# Side-chain swaps in a nanobody against FlgN

The starting design is a nanobody that sets its three binding loops (CDR1, CDR2 and CDR3) against a largely helical face of the FlgN protein from Mobiluncus. All structures and outcomes here are computed: each complex is predicted, then judged at its interface, and nothing is measured.

Target sequence: MGGTEEESAMSLDALSRQLWKQRETLEVMLFKLEEERLITATASSRWLPRATRELEAVIAQAQTIELERSMESEAVAVDLGLPPDASLKEIAAAAEEPWQTLLNQHREALISLTSEIADMSQANQEVLSSLQRATQETLMSMQDTEEVYGEDGGIHVSGTGESTILDTSM

Starting nanobody: QVQLVESGGGLVQAGGSLRLSCAASGSTISLYAMGWYRQAPGKERELVAAIPPKGDITYYADSVKGRFTISRDNAKNTVYLQMNSLKPEDTAVYYCAAKRFFDSWGYWGQGTQVTVSS

Predicted complex (target, then binder):
């Protein structure tokens, strides 16, 4: 293409707009993760399936937007004489101002948002796994107790009055 | 932490077909954008095909459009690349990759060799 300043500026503008869209989607994802964290922390099992579905929808959207962003980056990289798989860092380093500053600002914001999302995702996973295990063990204990109790009408605690709800130190 | 293992590569005559598979483990890929890259000897690695989590829009390099089809089966945690009308120029190591949220494909398989003989 006639790789002029005008064409490079147009493709860099398109990339910047796509990066804004990506930042916006990651902010929504962080919000949905916080929602899930609060729902889990208060044991509000009524809302957990909905929170999970909404979070999964935002994750899928973020992945689609990231794929689209990476393809726009490929076009920009070629226009700048870089390999098609050049990173955003490499693209920013090759770009003229004001694009170098703007792209680095995007990059820093995306790194920060991604780090927050990773931290929140890890915390949510740990709490959800523990709650799910504890709930399942409680239900199994109630079923075993009811079956033994109803079978002969007597109370048969097999010396496991030491709860069948295992102390998993959750 | 996603682990990706490619299979289905091999030697095939020009005009033939191969189907590559990418089995994922360690995490479900249902929420990941997935892609296939290839690298021929002495050349840079290039994106061949990519598919978002929903699979609703697929992307292809110009050199493979109409001949290759990427697909995913989230229930089997697997991504496929159907390669038809193969040419000697398609000879490369093919890599499966999963997209992170930003900037890079964060997870890569070890690759599978595809060799197209004339």
């Amino acid at each position: 293409m006639g790789g002029t300043e005008e064409e490079s500026a147009m493709s860099l503008d398109a990339l910047s707009r796509q990066l804004w869209k990506q930042r916006e989607t990651l902010e929504v994802m962080l919000f949905k993760l916080e929602e899930e964290r609060l729902i889990t922390a208060t044991a509000s099992s009524r809302w957990l399936p909905r929170a999970t579905r909404e979070l999964e929808a935002v994750i899928a959207q973020a992945q689609t937007i990231e794929l689209e962003r990476s393809m726009e980056s490929e076009a920009v990289a070629v226009d700048l004489g870089l390999p098609p798989d050049a990173s955003l860092k490499e693209i920013a380093a090759a770009a003229e101002e004001p694009w170098q500053t703007l792209l680095n600002q995007h990059r820093e914001a995306l790194i920060s948002l991604t780090s927050e999302i990773a931290d929140m995702s890890q915390a949510n996973q740990e709490v959800l796994s523990s709650l799910q295990r504890a709930t399942q063990e409680t239900l199994m204990s109630m079923q075993d107790t009811e079956e033994v109790y109803g079978e002969d009408g007597g109370i048969h605690v097999s010396g496991t009055g030491e709860s069948t709800i295992l102390d998993t130190s959750m | 932490q996603v682990q990706l293992v490619e299979s289905g590569g091999g030697l095939v005559q020009a005009g033939g077909s191969l189907r590559l598979s990418c089995a994922a483990s360690g995490s479900t890929i249902s929420l990941y954008a997935m892609g296939w890259y290839r690298q021929a000897p002495g050349k840079e690695r290039e994106l061949v095909a990519a598919i978002p989590p929903k699979g609703d829009i697929t992307y292809y390099a110009d050199s493979v459009k109409g001949r290759f089809t990427i697909s995913r089966d989230n229930a089997k945690n697997t991504v496929y690349l159907q390669m038809n009308s193969l040419k000697p120029e398609d000879t490369a190591v093919y890599y499966c990759a999963a997209k992170r949220f930003f900037d890079s494909w964060g997870y890569w398989g070890q690759g599978t060799q595809v060799t197209v003989s004339s």

Numbering runs sequentially along each chain, without an antibody numbering scheme. In CDR1, Leu31 lies against the target's Glu56 and Ile59, and the Ala33 backbone hydrogen-bonds to its Gln63. CDR2 covers the target's helix from Ala60 to Met71. In CDR3, Lys99 pairs with the target's Glu66, while Phe101 and Phe102 reach its Met29 and Leu110, respectively.

Each mutant is compared with the baseline, the best design so far. Swapped residues always belong to the nanobody, and the residues they contact belong to the target.

## P52A and F101Y

Pro52 in CDR2 rests on Thr64, and Phe101 in CDR3 on Met29 and Ile117. What happens with alanine and tyrosine there?

The pair is predicted to weaken binding. Ala52 keeps Thr64, but the nanobody shifts, and Tyr101 hydrogen-bonds to Gln22 and lies against Leu26, Ala62 and Glu66. The new hydroxyl may draw the ring from its greasy partners, though either swap could be responsible.

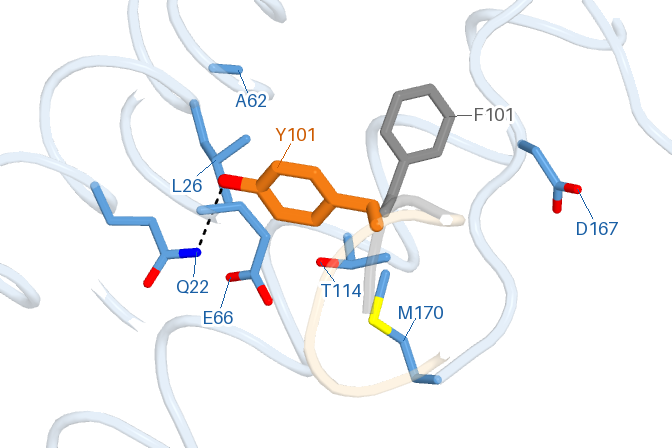
F101Y near Gln22, Leu26, Ala62 and Glu66, with the old binder overlaid on the new pose, the old side chain gray, the new one orange and target residues blue. Throughout, dashed lines are the polar contacts of just the one model drawn; the text follows the consensus of the predictions, so the two can differ.

## I57V

Ile57 in CDR2 has no lasting contact with FlgN. Does removing one carbon matter?

The swap is predicted to be harmless, with no gain, so the baseline stays. Val57 is also clear of the target, which probably explains the tie.

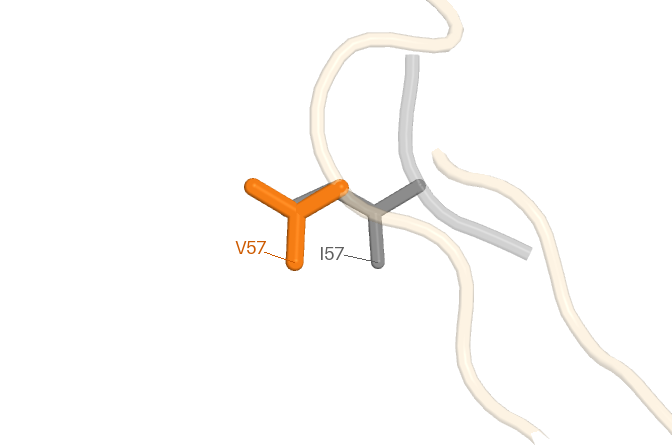
I57V, with no target residue near enough to draw.

## L31R and K99L

Leu31 in CDR1 touches Glu56 and Ile59, while Lys99 in CDR3 forms a salt bridge with Glu66, close to the like charge of Arg69. How does moving the positive charge fare?

This mutant is inferior by the score. Arg31 bridges to Glu56 and keeps Ile59, while Leu99 meets Glu66 and Leu67 without a charge. The new salt bridge may be a poor substitute for the old.

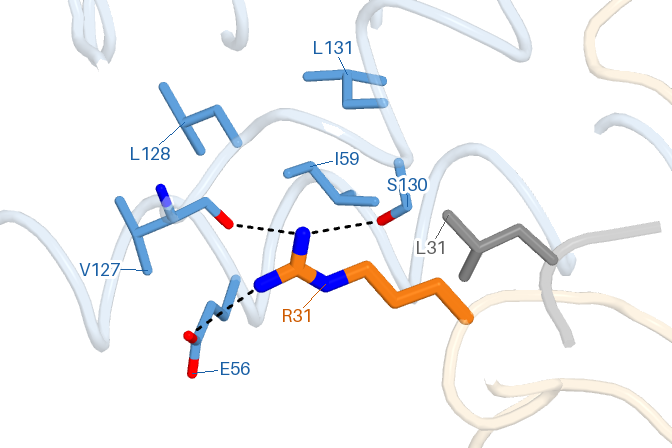
L31R beside the target's Glu56 and Ile59.

## P52I and R100Q

Pro52 sits on Thr64, and Arg100 in CDR3 only grazes Gln63 and Glu66. What do isoleucine and glutamine do?

The predicted effect is strongly negative. The mutant cannot be placed reliably, so its contacts are unknown. A bulky, branched residue at 52 might crowd the helix, but the swaps cannot be separated.

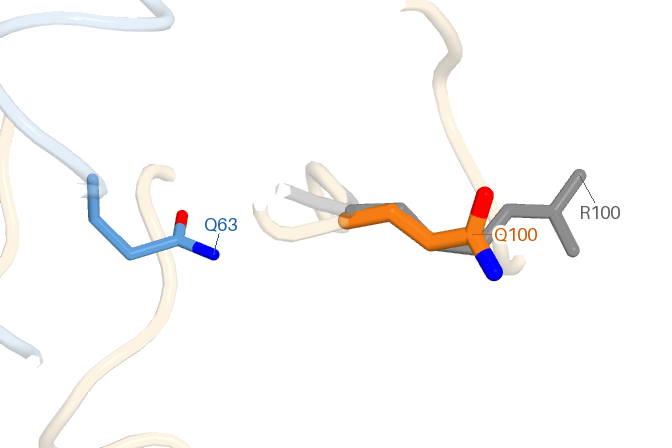
R100Q near Gln63, with the mutant overlaid on the baseline's pose.

## Y32T

Tyr32 in CDR1 just brushes Gln63. What follows when threonine replaces the ring?

The swap is predicted to strengthen binding, and this mutant becomes the baseline. Thr32 brushes Gln63 just as lightly, so the contacts do not explain the gain.

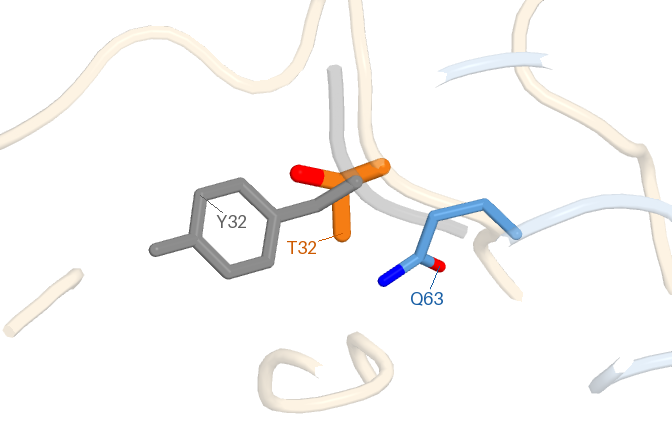
Y32T beside the target's Gln63.

## R100G and D103E

In the current baseline, CDR3's Arg100 skims Gln63 and Asp103 skims Glu66. How do glycine and a longer acid compare?

They are superior by the score, and both are carried forward. In a shifted pose, the Gly100 backbone hydrogen-bonds to Gln63. Glu103 lies against Ser87 and has the hydrogen bonds that Asp103 made in the starting design: from its own backbone to Glu66, and to the backbone of Leu88.

The nanobody's Phe101 also gains a backbone bond to Gln22, and its Phe102 reaches Leu88, although its Tyr59 loses a bond to Glu68. Glycine's flexibility and glutamate's reach may together seat the loop more closely.

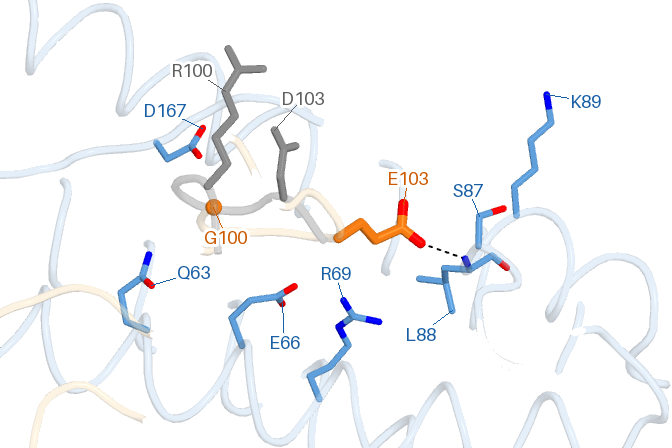
R100G and D103E among the target's Gln63, Glu66, Arg69, Ser87 and Leu88.

## T32R and G106F

Thr32 in CDR1 lightly touches Gln63 and Ile165, and Gly106 in CDR3 is at the fringe of Asp167 and Ser169. What do larger side chains bring?

The predicted effect is neutral, and neither swap is kept. Arg32 grazes Gln63 and Met170, while Phe106 lies on Ser169 and Met170. These contacts at the very end of the target chain seem to add little.

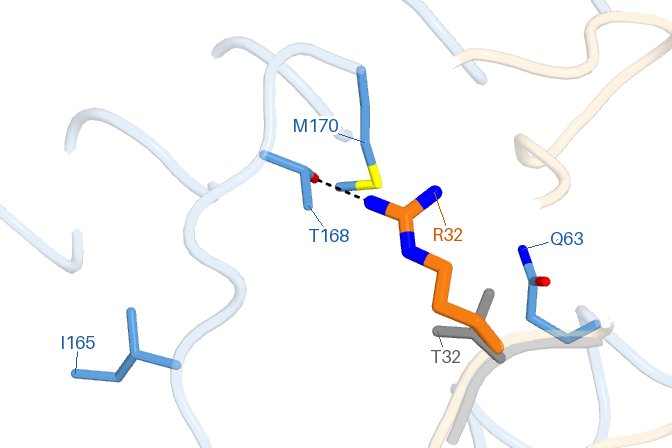
T32R near the target's Gln63, Ile165 and Met170.

## S27R and Y59H

Ser27 in CDR1 touches Ile165, and Tyr59 in CDR2 covers Leu67 and Met71. How do arginine and histidine perform?

The pair is predicted to be harmless but no improvement, leaving the baseline in place. Arg27 only skims Ile165 and Asp167, and His59 retains Met71 alone. New hydrogen bonds from the nanobody's Tyr107 to Asp167 and Ser169 may offset the losses.

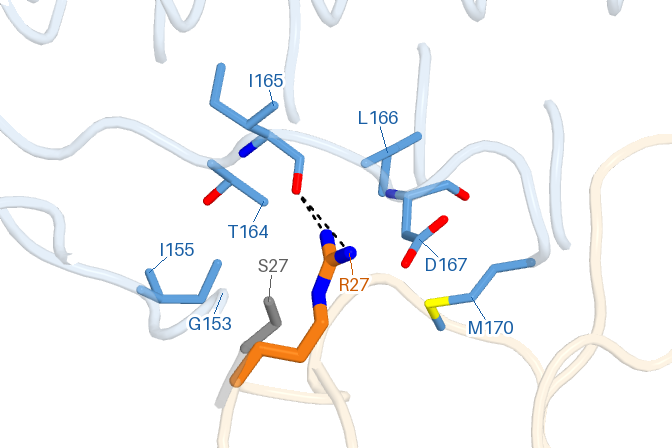
S27R near the target's Ile165 and Asp167.

## I29D and S104E

Ile29 in CDR1 leans on Ile165, while Ser104 in CDR3 touches Met170 and hydrogen-bonds to the Ser169 backbone. What is the effect of acids at both positions?

They are predicted to weaken binding greatly. The nanobody adopts a different pose, with Asp29 off the target and Glu104 forming a salt bridge to Arg69 beside Ala86 and Ser87. Charging a hydrophobic position may unsettle CDR1, and the new bridge evidently does not compensate.

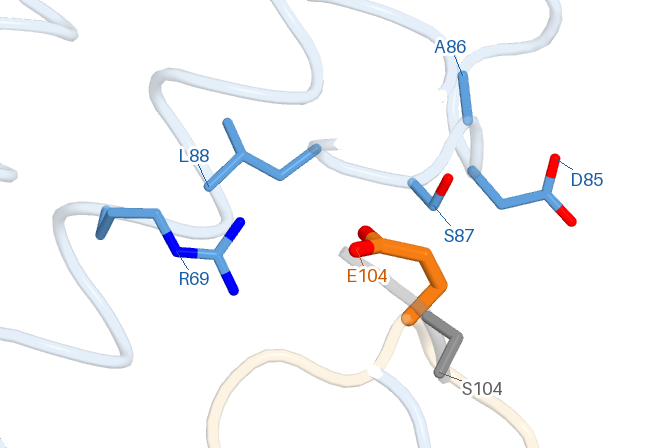
S104E near Arg69, Ala86 and Ser87, with the old binder overlaid on the new pose.

## A98V and G100P

In CDR3, Ala98 makes no regular target contact, and the Gly100 backbone bonds to Gln63. How does the loop take valine and proline?

The mutant is far inferior by the score. Val98 stays off the target, and Pro100 only grazes Glu66. As the pose moves, the backbone bonds from positions 99 and 100 to Gln63 disappear, and the nanobody's Ala33 no longer rests on Gln63 or Leu67. Proline restricts the backbone and lacks an amide hydrogen, making it the likelier cause.

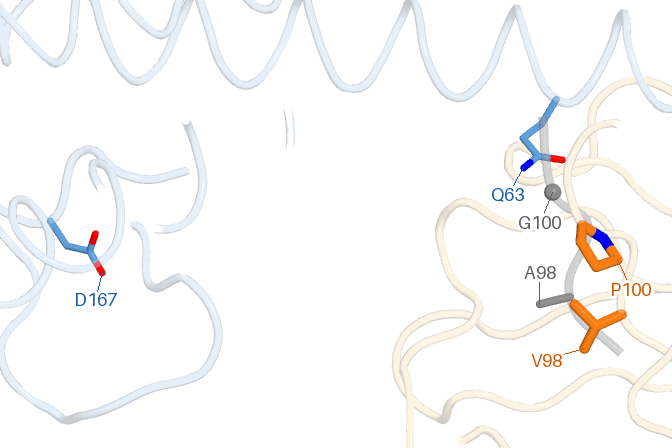
A98V and G100P with the target's Gln63 and Asp167.

## I57V with Thr32, Gly100 and Glu103

Ile57 still sits clear of FlgN. What does valine do on this baseline?

It is predicted to leave binding about the same and is not kept. Val57 again finds no consistent partner.

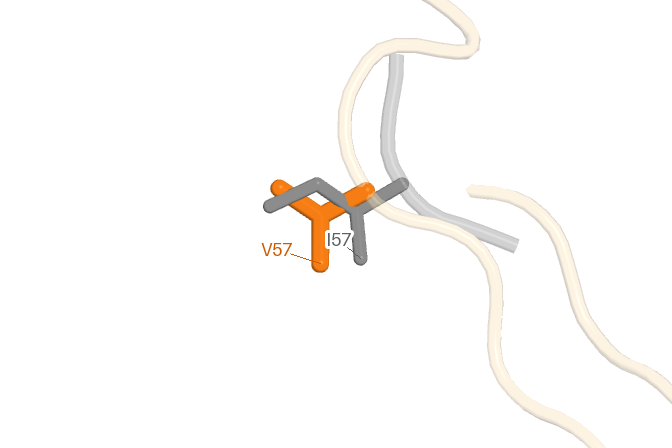
I57V, with no target residue within drawing range.

## S27Q and K99T

Ser27 in CDR1 meets Ile165, while Lys99 in CDR3 bridges to Glu66 and bonds to Gln63 through its backbone. Where do glutamine and threonine lead?

The pair is predicted to be very harmful. The nanobody shifts, Gln27 meets Asp167, and Thr99 touches Glu66 with neither the bridge nor the Gln63 bond. Both mutants lacking Lys99 fall behind, suggesting that its long, charged side chain matters, although each carries a second swap.

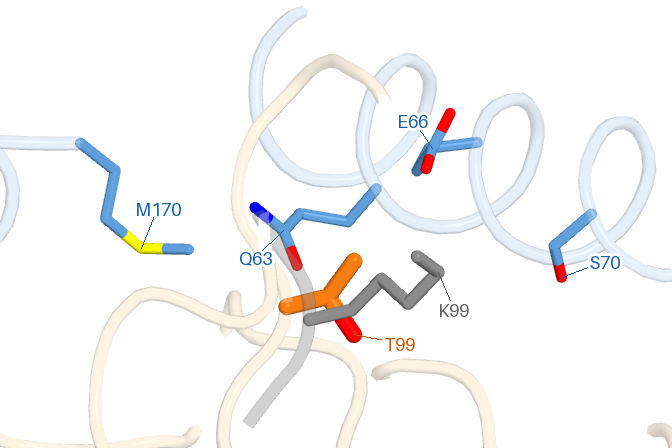
K99T beside the target's Gln63, Glu66 and Ser70.

## P52A and I57V

In CDR2, Pro52 now contacts Thr64 and Leu67, and Ile57 has no regular partner. What happens when both are trimmed?

The predicted effect is positive, and this mutant becomes the baseline. The pose adjusts, with Ala52 keeping Thr64 and Val57 settling against Thr64 and Glu68. The nanobody's Tyr59 gains a hydrogen bond to Glu74, though it and Ala33 leave Leu67.

I57V alone changes little, so Ala52 probably lets the loop reseat, perhaps with valine's help. That also casts more suspicion on F101Y in the earlier pairing with P52A.

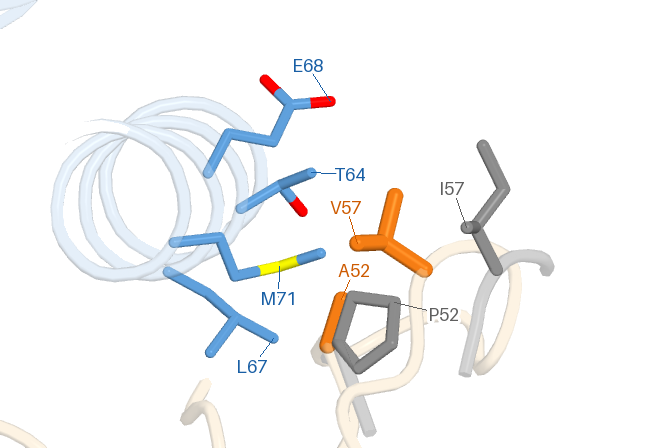
P52A and I57V along the target's Thr64, Leu67, Glu68 and Met71.

## P53D and Y59T

In CDR2, Pro53 nestles against Ala60, Gln63 and Thr64, while Tyr59 covers Met71 and bonds to Glu74. How do aspartate and threonine fare?

These swaps are predicted to weaken binding sharply. No dependable placement emerges. Aspartate would put a charge on a snug, uncharged patch, and threonine is probably too short to replace the ring, so either could be at fault.

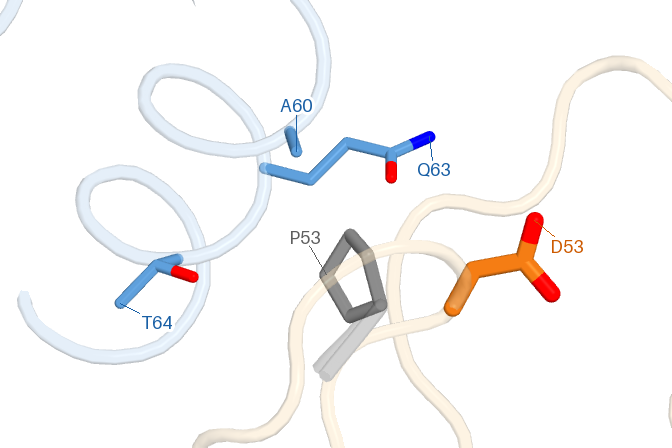
P53D beside the target's Ala60, Gln63 and Thr64.

## S104L and Y107W

Neither Ser104 nor Tyr107 in CDR3 consistently touches the target in this baseline. What comes of larger hydrophobic residues?

The result is inferior by the score. Leu104 reaches Ser141 and Trp107 reaches Arg133 as the nanobody shifts. These outlying contacts may come at the expense of the central fit.

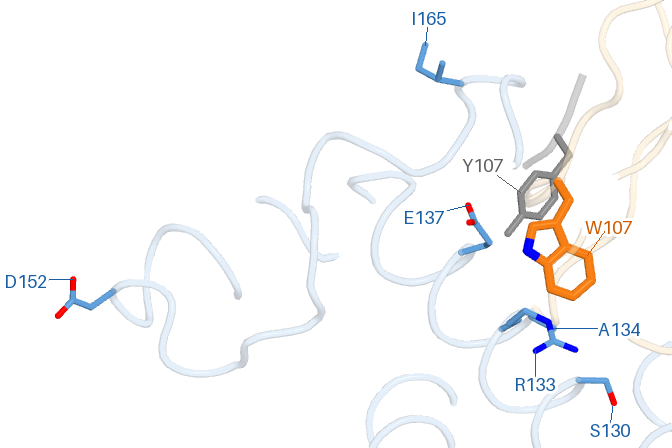
Y107W near the target's Ser130, Arg133, Ala134 and Glu137.

## S27I and S104R

Ser27 in CDR1 and Ser104 in CDR3 both lack firm partners. What do isoleucine and arginine change?

The pair is predicted to be harmful. Ile27 brushes Thr138 and Ser141, and Arg104 meets Thr145 and His156. The pose slides, and the nanobody's Lys99 and Phe101 lose their backbone bonds to Gln63 and Gln22, respectively, which probably outweighs the additions.

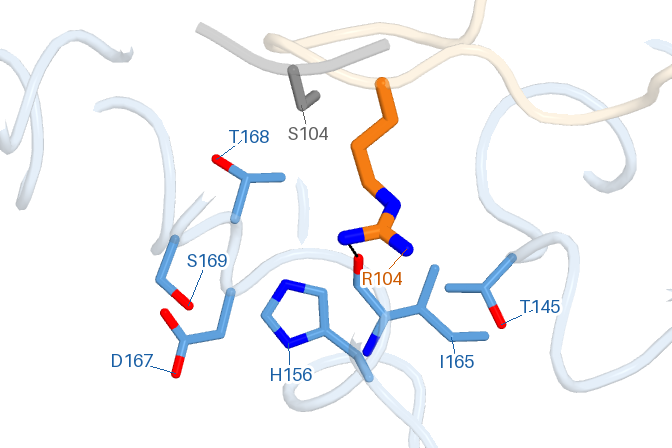
S104R near the target's Thr145 and His156.

## P53I and A98G

Pro53 in CDR2 fits against Ala60, Gln63 and Thr64, while Ala98 in CDR3 stays off the target. How do isoleucine and glycine compare?

The predicted effect is negative. The nanobody binds in another modelled pose, with neither new residue holding a contact. Proline's compact, rigid ring may be what suits this spot, though Gly98 could also loosen CDR3.

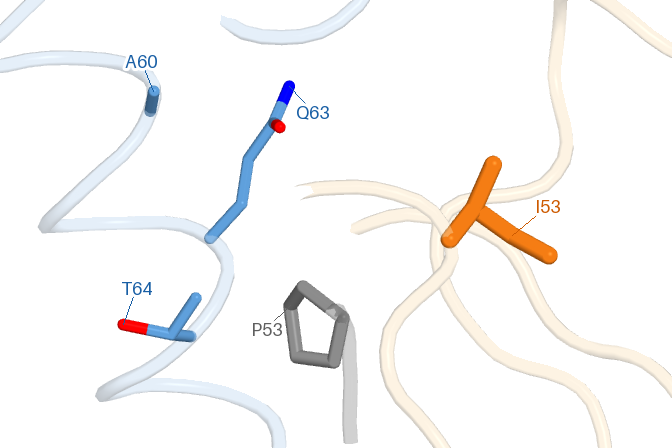
P53I with the target's Ala60, Gln63 and Thr64.

## The final design and what FlgN favors

The best design carries Y32T, P52A, I57V, R100G and D103E. It is far superior to the start by the score, and its interface is predicted with confidence.

Final nanobody: QVQLVESGGGLVQAGGSLRLSCAASGSTISLTAMGWYRQAPGKERELVAAIAPKGDVTYYADSVKGRFTISRDNAKNTVYLQMNSLKPEDTAVYYCAAKGFFESWGYWGQGTQVTVSS

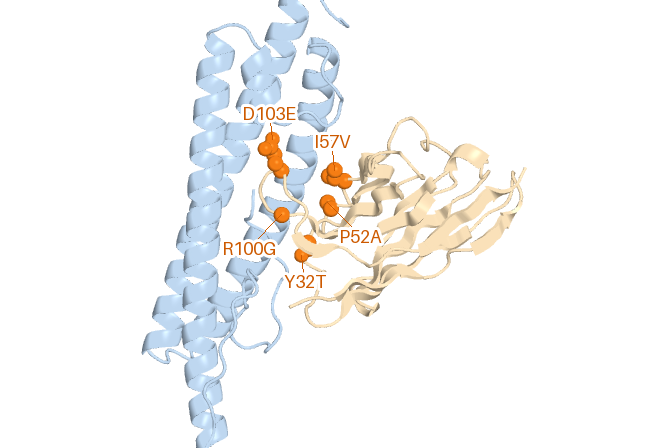
The whole final complex, with FlgN pale blue, the nanobody pale orange and the side chains that differ from the start as orange spheres.

The predictions favor a close fit along the target helix from Glu56 to Glu74. Its Gln63 takes hydrogen bonds from the backbones of the nanobody's Ala33, Lys99 and Gly100, and its Glu66 pairs with the positive charge of Lys99. CDR2 does best with compact side chains, Ala52, Pro53 and Val57, around the target's Thr64, and a ring at 59 over its Met71. In CDR1, threonine is preferred to tyrosine at 32, for reasons the contacts leave unclear.

CDR3 supplies the large hydrophobic groups: Phe101 against the target's Leu26, Met29 and Ile59, and Phe102 against its Leu88, Leu110 and Ile111. The nanobody's Glu103 ties the loop to the target's Leu88 backbone.

Although these mutants all involve paired swaps, the predictions argue against replacing the nanobody's Lys99, Pro53 or Ala98, and against an acid at 29, isoleucine at 52, proline at 100 or tyrosine at 101. Enlarging position 104 to reach outlying target residues is also disfavored, probably because it disturbs the central fit.